# Substitutions in a nanobody modelled against a BrnT family toxin

The starting design was a nanobody (VHH) modelled against a bacterial BrnT family toxin, with its framework and CDR loops lying across the target's strands and neighbouring loops. All structures and binding outcomes described here were predicted by computer, and none was measured.

Target sequence: MEIEWDEIKRFANLRKHGYDLAEAGMVFETPYLIDLDLRRDYGEDRWIVLGYLKGDLIVLVYTDRGEKARIISLRKATLKERRIYEKRITYRL

Starting nanobody: QVQLQESGGGLVQAGGSLRLSCAASGSIEDLNNVGWYRQAPGKLRELVAAILYDGIIEYADSVKGRFTISRDNAKNTVYLQMNSLKAEDTAVYYCNALRISGGSLRHYWGQGTQVTVSS

A model of the two together, with the target as the first chain:
């Protein structure tokens, strides 16, 4: 998977959250939820993904930079986000 | 590269129905997600409905029970059946797809189709 990141942000994300931005691609290997990140007007499309990384439910934020996705953050999902994931993943037609 | 083309928009009275189509320039089975977003004047683009690659279907709360997303893999087309339309559904509707393959993680957008709901 062609992804990129800022090395300073990668190091900060490891320190703050314990997840390595370089591993973000793994989130797409199991069921996930995705939508536009509407928390702010970022001036670009930012995508927020709720999915699994190494057995942990996480939130991934990235932006589409042409042929590469730029990984912005990875953090553990909150209890509220986990309940949203569980509800939506089990709701199928 | 994937090209997406929307159709089926137009002017409709409140309470009416429209069916939007999004034709893809390749197999939609190879796309990780396909779906519909909309943008009203002065607002941010928002999710309407999506089919995720694993078959999960998502709807915005504002459209649940009124809109139905579906796909026809043989025609490489995604549909949005919109019933019980309201003035607040007035927006440009965009088709979106996510493709993850060959080291790429890429979103594709159509050009949009206008839906106008009159009271």

Residues are numbered sequentially along each chain, without an antibody numbering scheme. The binder's framework residues Tyr37 and Trp109 covered target Leu36 and Trp47. CDR2 lay near target Tyr32, Leu33, Arg88 and Arg92, while CDR3 reached Glu2, Phe28 and Tyr62. Each mutant was built from the best design so far, the incumbent, and compared with it.

## 1. Positions 103 and 104

In CDR3, glycine 103 was changed to tyrosine and serine 104 to tyrosine. Gly103 had made a backbone-to-backbone hydrogen bond with target Glu2, which Ser104 only brushed. The predicted effect was negative, and the mutant could not be placed reliably on the target. Two large rings may have distorted a turn that relied on glycine's flexibility.

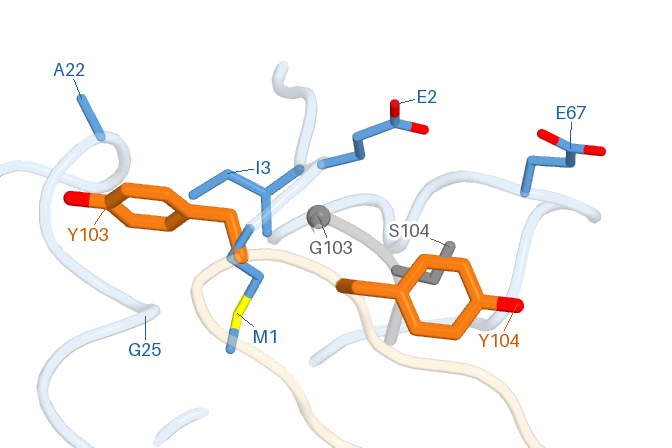
Tyr103 and Tyr104 overlaid on the incumbent's pose near target Met1, Glu2 and Ile3, with old side chains gray, new ones orange and target residues blue. Each close-up shows one of several predicted models, with close polar atoms joined by dashes; the text counts only contacts that most of the models share.

## 2. Positions 32 and 54

This mutant combined asparagine 32 to phenylalanine in CDR1 with aspartate 54 to isoleucine in CDR2. Asn32 had grazed target Tyr32, and Asp54 had formed a salt bridge with target Arg92. Together they had a negative predicted effect, leaving the binding position uncertain. Isoleucine cannot pair with arginine's charge, although the added bulk at position 32 could also have contributed.

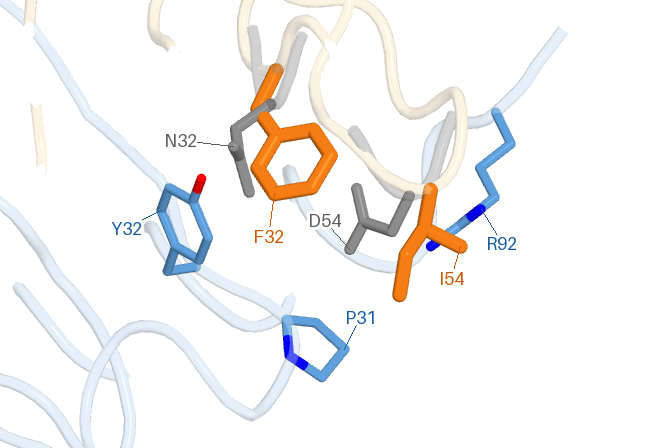
Binder Phe32 and Ile54 overlaid on the incumbent's pose beside target Pro31, Tyr32 and Arg92.

## 3. Positions 96 and 106

Two CDR3 substitutions were made, asparagine 96 to isoleucine and arginine 106 to tyrosine. Asn96 had rested against target Trp47, while Arg106 lay against target Gly66 and hydrogen-bonded to its backbone. The predicted effect was negative, with no dependable placement. Tyrosine may have been a poor replacement for arginine's long, flexible hydrogen-bond donor, but the substitutions were not separated.

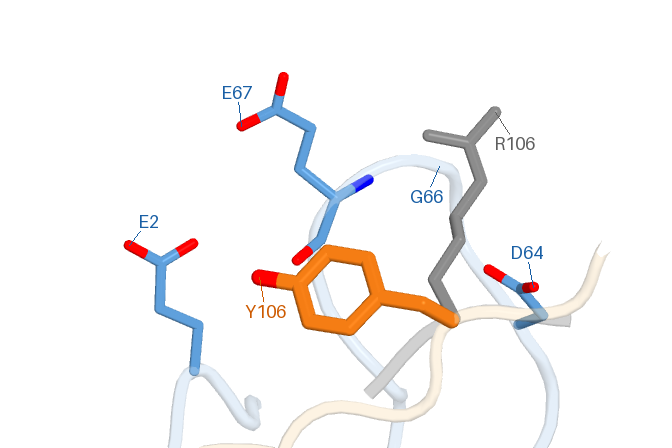
Arginine 106 to tyrosine, overlaid on the incumbent's pose near target Asp64, Gly66 and Glu67.

## 4. Positions 52 and 100

Leucine 52 to phenylalanine in CDR2 was paired with isoleucine 100 to proline in CDR3. Leu52 had contacted target Leu33, and Ile100 had met target Met1 and Phe28. The pair had a negative effect on predicted binding, and its orientation was unresolved. Proline may have constrained CDR3 and weakened a hydrophobic contact, or phenylalanine may have fitted poorly.

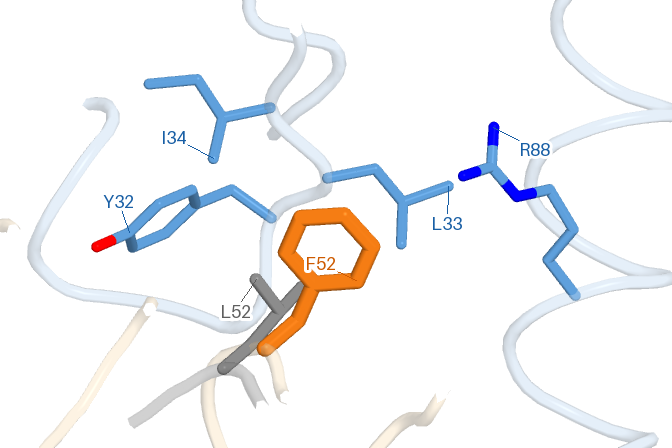
Leucine 52 to phenylalanine beside target Tyr32, Leu33, Ile34 and Arg88.

## 5. Position 106

The only substitution was arginine 106 to serine, at the CDR3 residue that touched and hydrogen-bonded to target Gly66. Its predicted effect was negative, and no trustworthy arrangement emerged. This isolated change suggested that arginine mattered, perhaps through its reach or its positive charge near target Asp64 and Glu67.

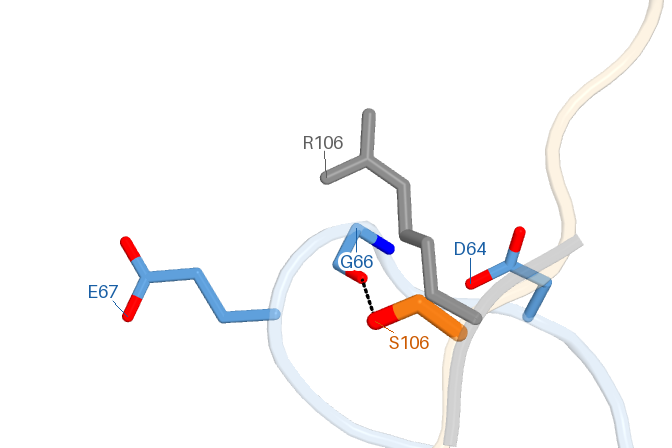
Arginine 106 to serine near target Asp64, Gly66 and Glu67.

## 6. Position 52

In CDR2, leucine 52 was changed to histidine, replacing a side chain that lay against target Leu33. The predicted effect was positive, and this mutant became the incumbent. His52 kept the Leu33 contact and added a hydrogen bond to the backbone of target Tyr32, although binder Arg106 lost its close packing with target Gly66. The gain probably came from a ring able both to pack and to hydrogen-bond, which neither leucine nor phenylalanine offers.

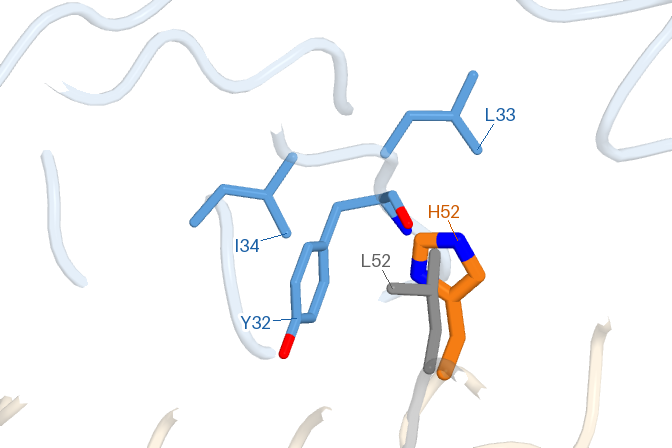
Leucine 52 to histidine beside target Tyr32, Leu33 and Ile34.

## 7. Positions 106 and 107

Arginine 106 to tryptophan was combined with histidine 107 to tyrosine in CDR3. Arg106 had bonded to the backbone of target Gly66. His107 had nestled against target Trp47 and Tyr62, hydrogen-bonding to Tyr62 and, through its backbone, to Asp64. The predicted effect was strongly negative, and the complex was poorly defined. Bulkier rings may have disrupted this closely fitted polar network.

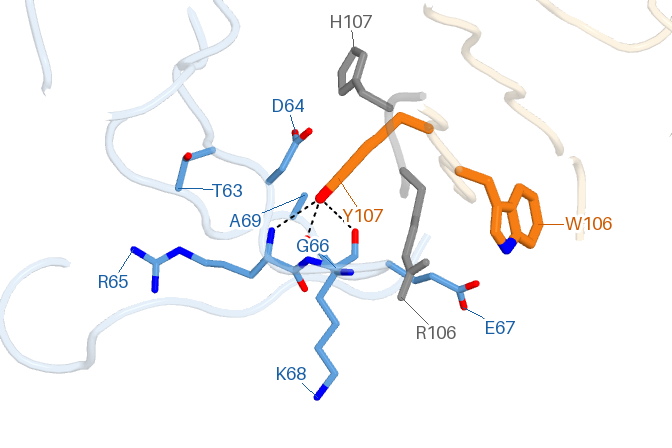
Binder Trp106 and Tyr107 beside the target segment from Thr63 to Ala69.

## 8. Positions 32 and 56

The substitutions were asparagine 32 to alanine in CDR1 and isoleucine 56 to phenylalanine in CDR2. Asn32 had only skimmed target Tyr32, while Ile56 contacted target Ile89 and Arg92. A positive predicted effect made this the incumbent. Ala32 remained marginal, Phe56 lay against target Tyr91 and Arg92, and binder Tyr37 lost its hydrogen bond to target Asp35. The new aromatic contact may have helped, but neither substitution could be credited alone.

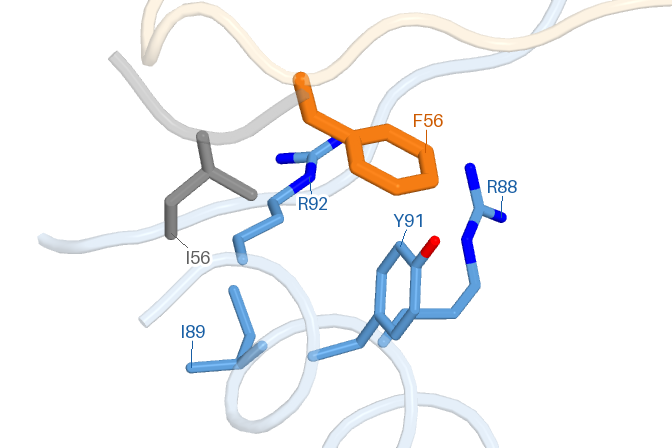
Isoleucine 56 to phenylalanine among target Arg88, Ile89, Tyr91 and Arg92.

## 9. Positions 53 and 103

Tyrosine 53 to phenylalanine in CDR2 accompanied glycine 103 to leucine in CDR3. Tyr53 had leaned on target Tyr32 and hydrogen-bonded to its backbone, and Gly103 had paired with the backbone of target Glu2. For this pair the predicted effect was large and negative, with no reliable docking position. Removing the hydroxyl and restricting the glycine turn were both plausible causes.

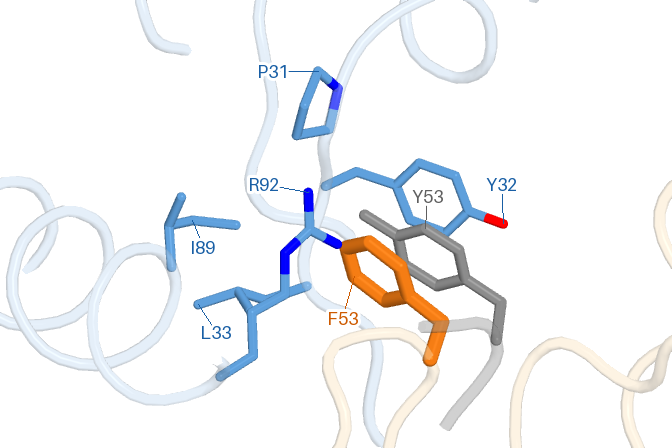
Tyrosine 53 to phenylalanine near target Pro31, Tyr32, Leu33 and Arg92.

## 10. Positions 103 and 107

This CDR3 mutant carried glycine 103 to tyrosine and histidine 107 to glutamine. Gly103 had bonded to target Glu2, while His107 touched and hydrogen-bonded to target Trp47, Tyr62 and Asp64. The result was a strongly negative predicted effect and an uncertain placement. Glutamine can form hydrogen bonds but lacks histidine's flat ring, which may have compounded the loss of glycine.

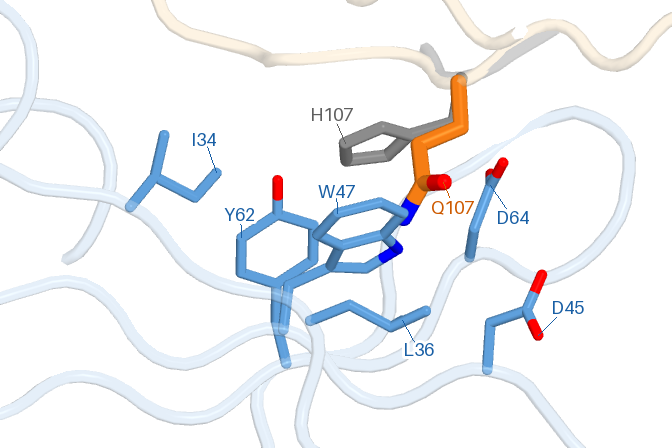
Histidine 107 to glutamine, overlaid on the incumbent's pose near target Trp47, Tyr62 and Asp64.

## 11. Positions 98 and 103

Also in CDR3, leucine 98 to proline was paired with glycine 103 to tyrosine. Leu98 had lightly contacted target Tyr32, Ile34 and Tyr62, and Gly103 had held its backbone bond to target Glu2. The predicted effect was heavily negative, and the binder's position was unresolved. Both changes restrict backbone geometry and may have reshaped the loop.

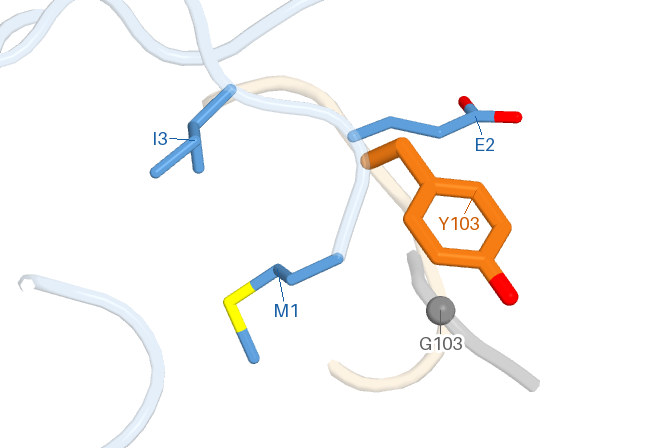
Glycine 103 to tyrosine, overlaid on the incumbent's pose beside target Met1, Glu2 and Ile3.

## 12. Positions 57 and 58

In CDR2, isoleucine 57 was changed to leucine and glutamate 58 to glutamine. Ile57 had no consistent target contact. Glu58 had formed a salt bridge with target Arg88 but sat near the like charge of target Asp35. The predicted effect was positive, and the mutant took over as incumbent.

Leu57 also made no lasting contact, whereas Gln58 met target Leu33 and hydrogen-bonded to the backbone of Ile34. The binder shifted, bringing its framework Leu44, Arg45 and Leu47 against target Leu38, Leu36 and Asp35, respectively. Binder Tyr53 lost its contacts with target Tyr32, and binder Asp54 no longer lay against target Arg92. Relief of charge repulsion, together with the new bond, was the likeliest explanation, though Gln58 was not tested alone.

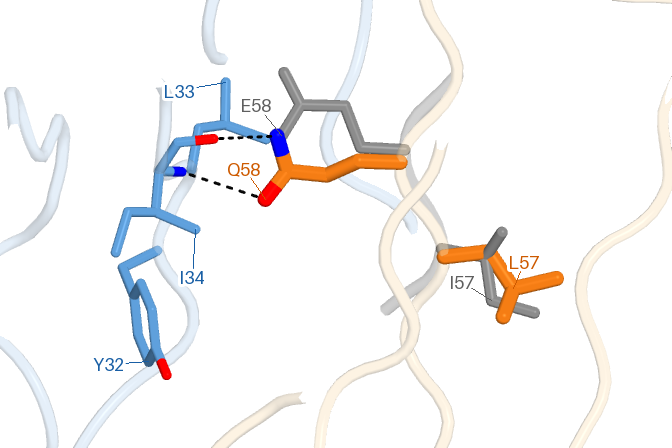
Binder Leu57 and Gln58 near target Tyr32, Leu33 and Ile34, with the earlier binder overlaid on the mutant's pose.

## 13. Position 56

Phenylalanine 56 was changed back to isoleucine in CDR2, where the ring had been touching target Leu33, Ile89 and Thr90. The predicted effect was essentially neutral, so the incumbent stayed. Ile56 contacted target Pro31 and Tyr91 instead, suggesting that either hydrophobic side chain could find partners in this pose.

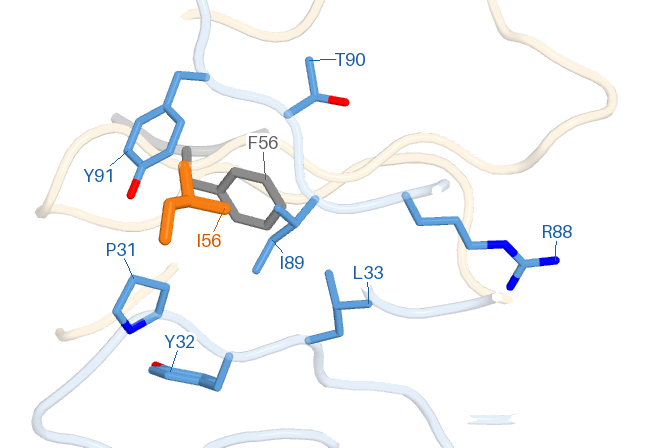
Phenylalanine 56 to isoleucine among target Pro31, Leu33, Ile89, Thr90 and Tyr91.

## 14. Positions 56 and 104

Phenylalanine 56 to isoleucine was combined with serine 104 to asparagine in CDR3. Phe56 had contacted target Leu33, Ile89 and Thr90, and Ser104 had rested against target Glu2. The predicted effect was negligible, and neither substitution was kept. Ile56 met target Pro31, Ile89 and Tyr91, while Asn104 preserved the Glu2 contact, apparently serving as well as serine.

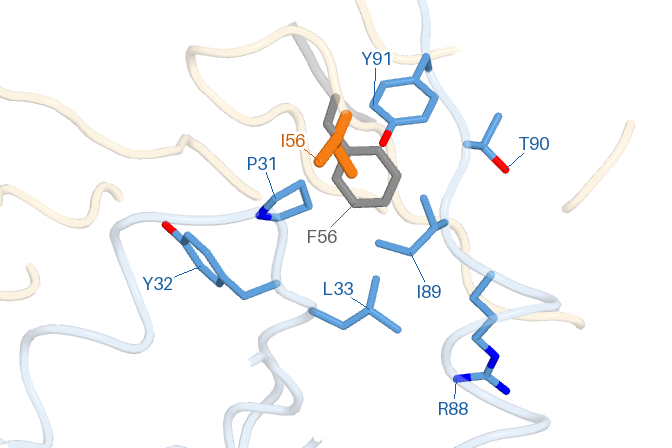
Phenylalanine 56 to isoleucine near target Pro31, Ile89 and Tyr91.

## 15. Positions 96 and 105

Asparagine 96 to serine and leucine 105 to glycine both shortened CDR3 side chains. Asn96 had touched target Trp47, and Leu105 had sat among target Ile3, Phe28, Tyr62 and Ala69. Their predicted effect was strongly negative, and no convincing placement was found. Glycine probably left that hydrophobic patch unfilled, although Ser96 may have shared responsibility.

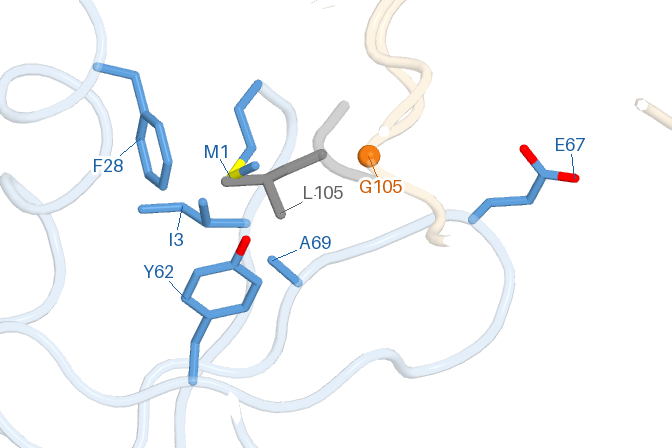
Leucine 105 to glycine among target Ile3, Phe28, Tyr62 and Ala69.

## 16. Position 33

In CDR1, asparagine 33 was changed to phenylalanine, at a residue that had hydrogen-bonded to target Tyr32. The predicted effect proved negative. Phe33 contacted target Ile34, but the hydrogen bond disappeared, as did a salt bridge between binder Asp61 and target Arg88. The added hydrophobic contact apparently did not make up for these polar losses.

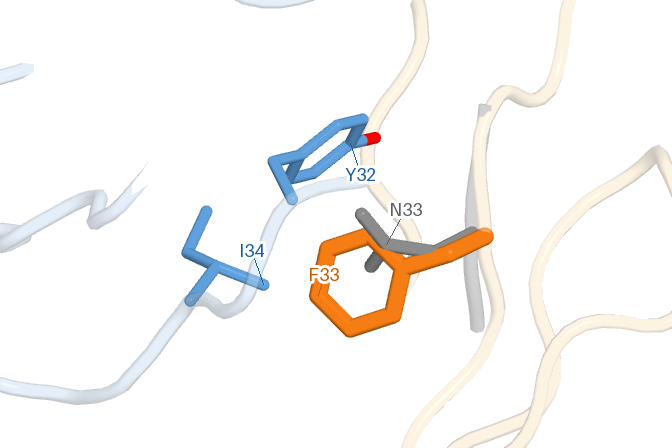
Asparagine 33 to phenylalanine beside target Tyr32 and Ile34.

## The resulting design and the target's preferences

The best design was mutant 12, which carried Ala32, His52, Phe56, Leu57 and Gln58. Its predicted binding was far better than that of the starting design, though confidence in the modelled interface was only moderate.

Final nanobody: QVQLQESGGGLVQAGGSLRLSCAASGSIEDLANVGWYRQAPGKLRELVAAIHYDGFLQYADSVKGRFTISRDNAKNTVYLQMNSLKAEDTAVYYCNALRISGGSLRHYWGQGTQVTVSS

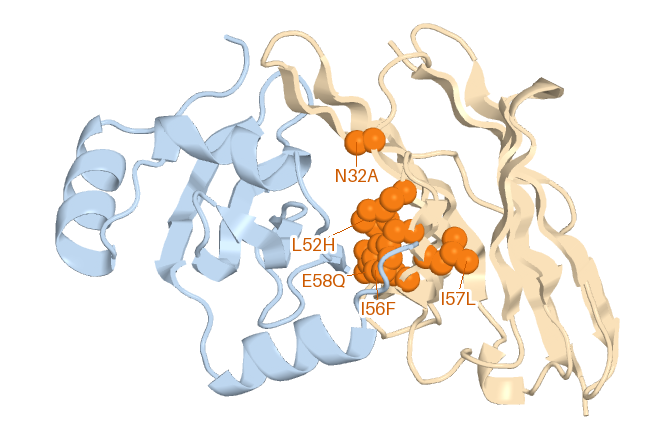
The final complex, with the target pale blue, the binder pale orange and side chains differing from the start as orange spheres.

The predictions favored a binder that covered the target's hydrophobic surfaces. Binder Tyr37 and Trp109 lay over target Leu36 and Trp47, and binder Leu98, Ile100 and Leu105 gathered around target Phe28. Binder His107 supplied both a ring and hydrogen bonds at target Tyr62 and Asp64, beside the long, basic Arg106 at target Gly66.

Along target residues 32 to 35, the predictions favored polar binder side chains: asparagine at 33, histidine at 52 and, less certainly, neutral glutamine at 58. His52 still touched target Tyr32 in the final pose, though without its earlier hydrogen bond. Binder Asp61 paired with target Arg88, position 56 accepted phenylalanine or isoleucine, and position 104 accepted serine or asparagine.

The predictions argued against replacing binder Asn33 with phenylalanine or Arg106 with serine. On the evidence of paired substitutions only, they also discouraged an acidic side chain near target Asp35, prolines in CDR3, and replacing binder Gly103, Leu105 or His107.